Designing a minibinder against RimI

The target was the ribosomal protein S18 acetylase RimI, from Flavobacteriaceae.

Target sequence: MKVEITDFRENDRERLQQIYFEVRNTTFTWLPQDSIDITSFNKDTEGEYILVARAGKKIVGFASVWLQDGFLHHLYISNQYQRKGIGTMLLNKVIENADYDLTLKCLKQNDLGINFYLKSGWEAVSEGISNEGEYILFKYHISR

Starting binder: MRRRRRYRRLASASPARTGHDPEVTVEDPDGRTATVSPSGNVYLSVDGRRRLAPLDYDEPATPDEAEALAREVLA

Folding the sequences together gives this model.
Amino acid sequence: MKVEITDFRENDRERLQQIYFEVRNTTFTWLPQDSIDITSFNKDTEGEYILVARAGKKIVGFASVWLQDGFLHHLYISNQYQRKGIGTMLLNKVIENADYDLTLKCLKQNDLGINFYLKSGWEAVSEGISNEGEYILFKYHISR
Amino acid sequence: MRRRRRYRRLASASPARTGHDPEVTVEDPDGRTATVSPSGNVYLSVDGRRRLAPLDYDEPATPDEAEALAREVLA
Repeated sequence: MKVEITDFRENDRERLQQIYFEVRNTTFTWLPQDSIDITSFNKDTEGEYILVARAGKKIVGFASVWLQDGFLHHLYISNQYQRKGIGTMLLNKVIENADYDLTLKCLKQNDLGINFYLKSGWEAVSEGISNEGEYILFKYHISR
Repeated sequence: MRRRRRYRRLASASPARTGHDPEVTVEDPDGRTATVSPSGNVYLSVDGRRRLAPLDYDEPATPDEAEALAREVLA
């Protein structure tokens, strides 16, 4: 399967909304169902730079970055396509485009995510509590 | 204690505030600034250079809490 990483296009929006909704609902099953709806993607990515992963005509994941801080806000892979290296492809593209250090937050209970970022060269630099739980703040150093 | 909600395995979560939240900056008398960005990250700026403040803290929920955090980081 050939996967390409491209810039966001407005025609992608509906599919990204679906991916965002589905992944969050399968991730946060203990939260009230009405806390997330299909349009939450628009609010949660407003003003962010979005990269899209495509397998042929099928959109299979995305990354969303708040460029002002270099903050990787979202990294979401469709459930059917997880563990196929797509997260790495998106992450590498974010890093390739970066002019300065990047950050992200990963919930402490997300062992797979934490291991993924550590193996990808991110450094755990602090911890905190958000309204969604305890997180680790990761930093990726850009040597330029 | 039971301050936090029950922690469950969370696969991946939207961790922080987005770009729709206001940025809050505080300046001390020496001209140093601390900024709480829309991401919830805290940055220190000295002589025009901005760096991440990798301190443990709870994300502020309001602009007043963000200002208080920024003041605390500068202190």

Every structure and binding outcome here was predicted by computation, not measured.

The p.Tyr7Phe and p.Leu10Phe form of the binder was predicted to grip the target about as tightly as the start. Neither original residue had a steady contact. In a shifted pose, Phe7 met target Leu112, and Phe10 met target Leu75, Ile77 and Phe116. Despite this hydrophobic packing, the start remained the running best.

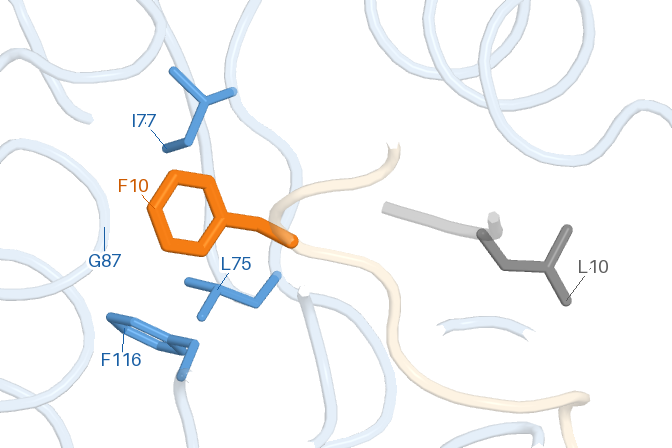
p.Leu10Phe, with the old side chain overlaid in gray, the new in orange, and target Leu75, Ile77 and Phe116 in blue. Dashes in these pictures mark polar contacts in a single prediction; the text goes by what most predictions agree on, which may be fewer bonds.

Predicted affinity following p.Ser14Trp and p.Tyr57Arg turned out far lower, with no reliable pose. Binder Ser14 had lacked a steady partner, while Tyr57 had shared a backbone hydrogen bond with target Glu127. Either tryptophan's bulk or arginine's charge may have disrupted its loop.

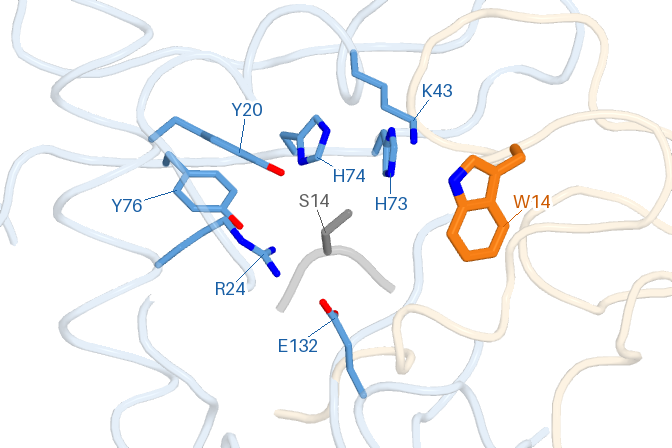
p.Ser14Trp overlaid on the earlier pose, near target His73, His74 and Tyr76.

When the binder carried p.Tyr43Arg and p.Leu55Ala, its modelled affinity fell sharply, and it could not be placed confidently. Tyr43, on its third strand, had rested against target Asp69, while its Leu55 had grazed target Ser126. Offering that aspartate a positive partner was apparently no substitute.

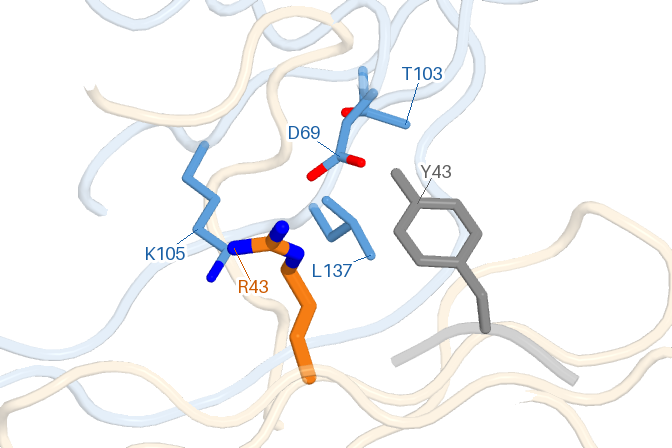
p.Tyr43Arg overlaid on the earlier pose, near target Asp69, Thr103 and Lys105.

The p.Arg8Glu and p.Ala16Pro variant was expected to grip about as tightly as the running best. The binder moved, and two previously unengaged loop positions found partners: Glu8 against target Arg83, and Pro16 against target Glu132. Neither swap was kept.

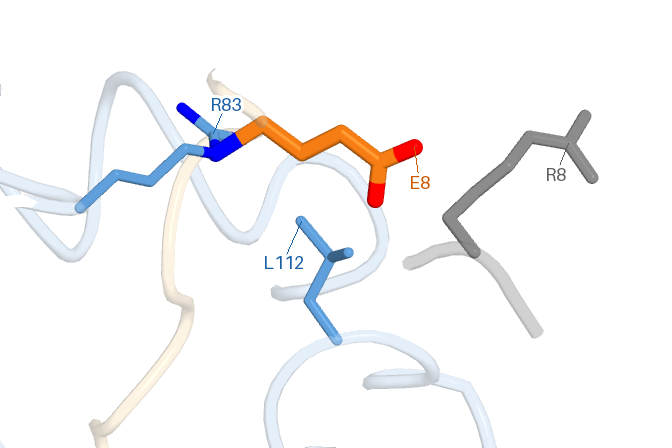
p.Arg8Glu in the new pose, with target Arg83 and Leu112.

Computed affinity following p.His20Glu and p.Asp56His came out lower. Binder position 20 lost its faint touch on target Glu46. His56 leaned on target Glu127 without Asp56's hydrogen bond to that backbone, and binder Tyr57 lost its bond there too. Loosening this loop from the target strand plausibly outweighed new contacts elsewhere.

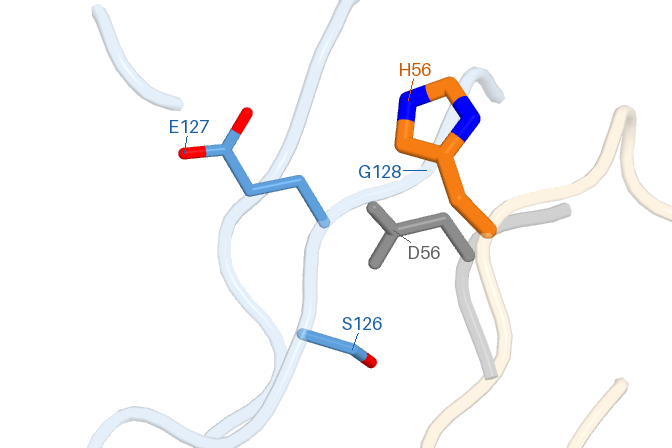
p.Asp56His beside target Ser126, Glu127 and Gly128.

With p.Arg9Pro and p.Tyr43Ala, the binder's predicted affinity fell steeply, leaving no dependable pose. Its Arg9 had made no steady contact, whereas alanine removed the ring lying against target Asp69. Suspicion again fell on position 43, though proline could also have distorted the loop.

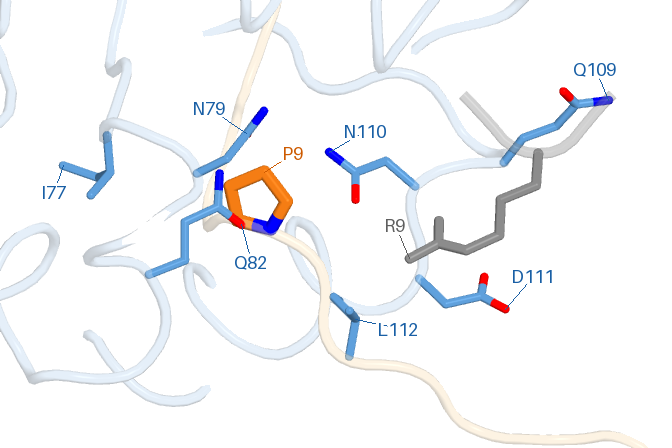
p.Arg9Pro overlaid on the earlier pose, near target Asn79, Gln82 and Leu112.

The p.Arg9His and p.Leu52Phe form was modelled to grip less tightly. The pose changed, and the formerly free position 9 brushed target Thr27. On the binder's fourth strand, Phe52 kept leucine's contact with target Leu137 and added target Thr103 and Lys139. These contacts did not explain the decline.

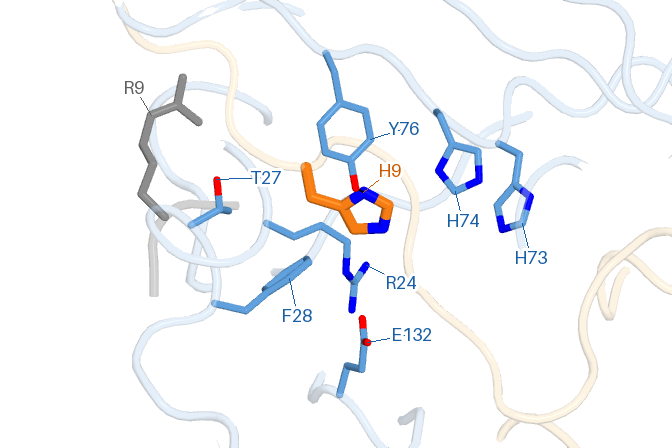
p.Arg9His in the new pose, with target Arg24, Thr27 and Phe28.

Predicted affinity following p.Gly19Ala and p.Asp56Asn turned out essentially unchanged, so the start stood. Ala19 gained packing against target Trp66, and Asn56 preserved the hydrogen bond to target Glu127's backbone, suggesting that bond needed no charge. Binder Tyr43 slipped off target Asp69 without evident net cost.

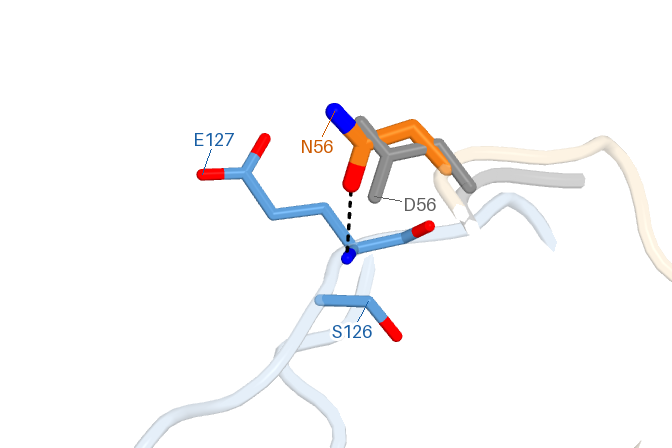
p.Asp56Asn beside target Ser126 and Glu127.

Once the binder carried p.Ala11Leu and p.Tyr43Asn, its computed affinity dropped heavily, and no convincing pose emerged. Its Ala11 had lacked steady contacts. Arginine, alanine and asparagine had now all accompanied collapse at position 43, though never as lone swaps. Since the contact with target Asp69 seemed dispensable, tyrosine may also have supported the binder's own sheet.

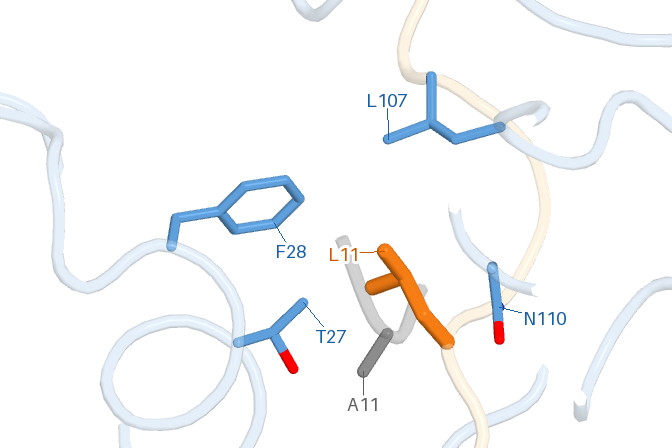
p.Ala11Leu overlaid on the earlier pose, near target Thr27, Phe28 and Asn110.

The p.Leu10Met and p.Ala13Gly variant was predicted to hold on about as tightly, and was not kept. Met10, like leucine, found no lasting partner, and the previously free position 13 only skimmed target Glu132.

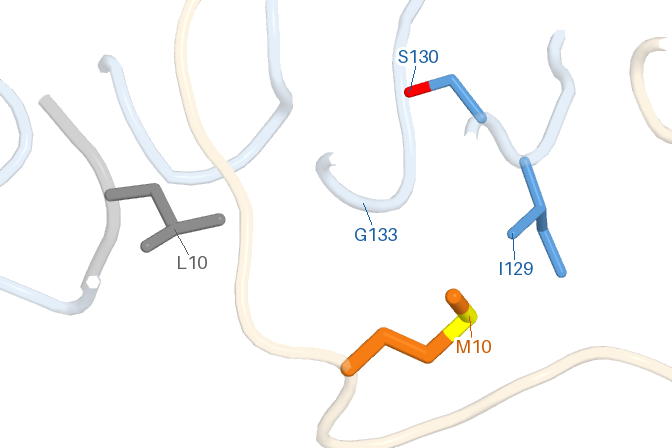
p.Leu10Met in the new pose, with target Ile129, Ser130 and Gly133.

Modelled affinity following p.Tyr7Asn and p.Ser37Ala turned out higher, making this the running best. Position 7, in the binder's first helix, now grazed target Arg83. Ala37, on its second strand, gave up serine's hydrogen bond to target Asp69, and binder Ser39 lost its own as the pose shifted. The contacts offered no clear reason for the gain.

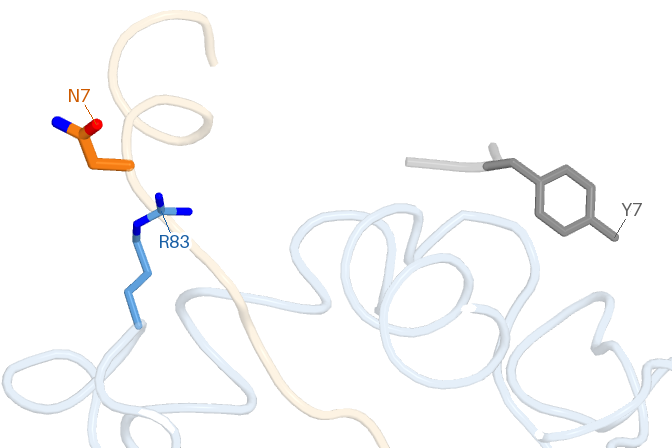
p.Tyr7Asn in the new pose, with target Arg83.

With p.Tyr57His and p.Glu59Asp added, predicted affinity rose, and both were carried forward. His57 retained the backbone pairing with target Glu127 and gained a backbone hydrogen bond to target Tyr135. Asp59 kept glutamate's salt bridge to target Lys105 and backbone bond to target Ile129, while adding its own hydrogen bond to Tyr135. The shorter acid may have fitted more neatly, though neither swap was tested alone.

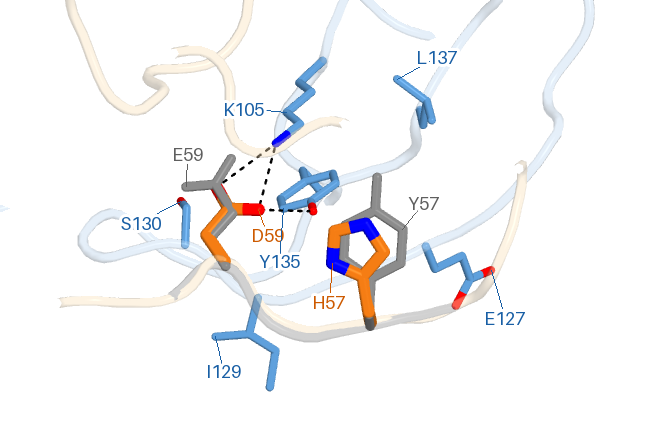
p.Glu59Asp and p.Tyr57His among target Lys105, Glu127, Ile129 and Tyr135.

The p.Gly19Lys and p.Ala37Ile form was expected to grip less tightly. Where glycine had only brushed target Trp66, Lys19 packed against it and formed a salt bridge with target Glu48. Ile37 pressed closer to target Asp69 than alanine had, but binder Tyr43 and Arg50 lost their packing and salt bridge there. The branched side chain may have crowded them out.

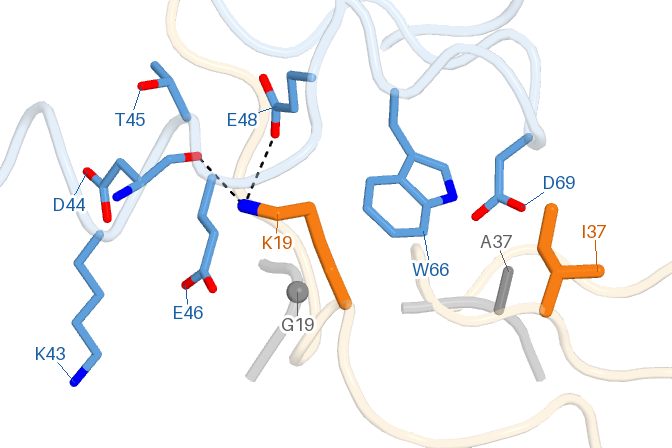
p.Gly19Lys and p.Ala37Ile with target Asp44, Glu48, Trp66 and Asp69.

Computed affinity following p.Ser39Thr and p.Asp56Asn was about the same, leaving the running best in place. Thr39 kept serine's contacts with target Phe71 and Lys105 and, a methyl group larger, also reached target Trp66. Asn56 again held the backbone of target Glu127.

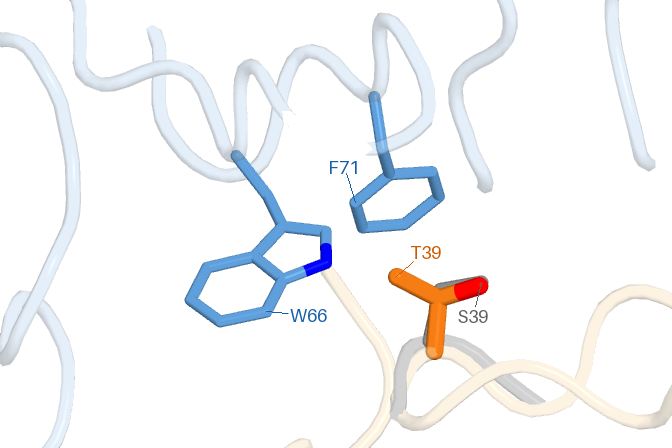
p.Ser39Thr beside target Trp66 and Phe71.

When the binder carried p.Thr18Pro and p.Asp56Asn, its predicted affinity held roughly steady. Its Thr18 had touched the target only lightly, whereas Pro18 nestled against target Trp66, Phe71 and His73. Asn56 maintained the bond to target Glu127. Proline's ring often suits aromatic surfaces, but this pair was not kept.

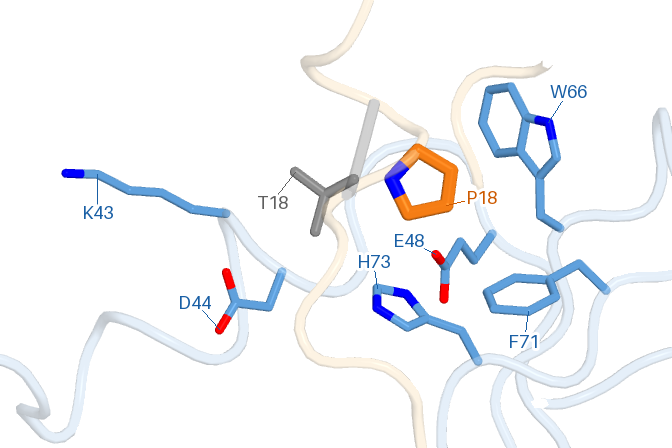
p.Thr18Pro with target Trp66, Phe71 and His73.

The p.Thr18Pro and p.Ser39Thr form was predicted to grip more tightly and became the running best. Both residues now lay against target Trp66 and Phe71, and the pose shifted, bringing binder Arg9 against target Asn79 and Gln82, and binder Leu10 against target Leu112. Each swap had been neutral alongside p.Asp56Asn, so either they reinforced each other or that swap had perhaps masked their benefit.

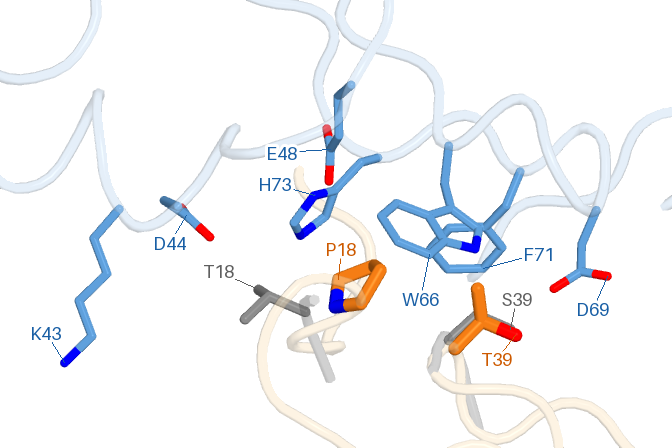
p.Thr18Pro and p.Ser39Thr around target Trp66, Phe71 and His73.

Modelled affinity following p.Arg8Ile and p.Pro18His turned out far lower. Ile8 lost arginine's glancing contacts with target Gln82, Arg83 and Leu112, and His18 left the aromatic patch for target Glu46. Binder Arg9 also came away from target Thr26, Thr27 and Asn79. Either swap could have dislodged the loop.

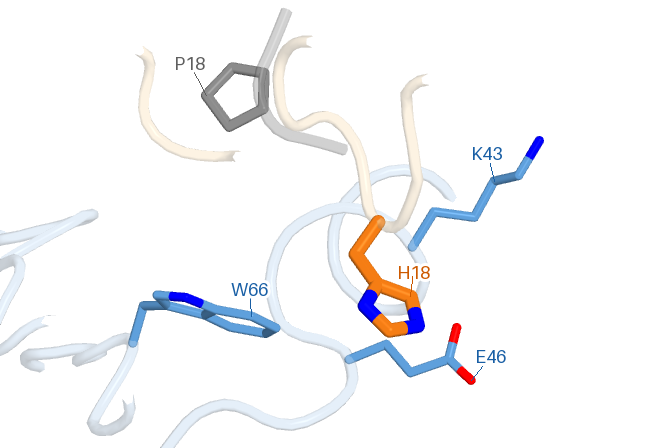
p.Pro18His in the new pose, with target Lys43, Glu46 and Trp66.

The overall best design carried p.Tyr7Asn, p.Thr18Pro, p.Ser37Ala, p.Ser39Thr, p.Tyr57His and p.Glu59Asp. It had a confidently modelled interface and was predicted to bind far better than the start.

Final binder: MRRRRRNRRLASASPARPGHDPEVTVEDPDGRTATVAPTGNVYLSVDGRRRLAPLDHDDPATPDEAEALAREVLA

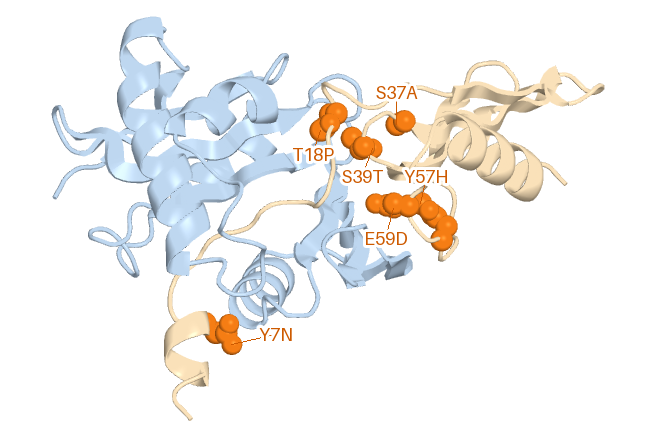
The final complex, with the target pale blue, the binder pale orange and the changed side chains as orange spheres.

The predictions favored compact side chains against target Trp66 and Phe71, supplied together by binder Pro18 and Thr39. In the final model, the binder loop from Arg9 to Ala16 extended the interface, with its Ser12 and Ser14 pairing backbones with target Leu75 and His73. Binder residues 55 to 59 followed the target strand from Ser126 to Ile129. There the predictions accepted aspartate or asparagine at 56 and favored histidine at 57 combined with aspartate at 59, the acid facing target Lys105. Around target Asp69, they favored binder Tyr43, the Arg50 salt bridge and a small residue at 37.

The predictions disfavored variants that replaced binder Tyr43, added bulk at 14, 37 or 52, or placed histidine at 18 or 56 or arginine at 57. Because every swap came with a partner, each of these preferences remained an inference.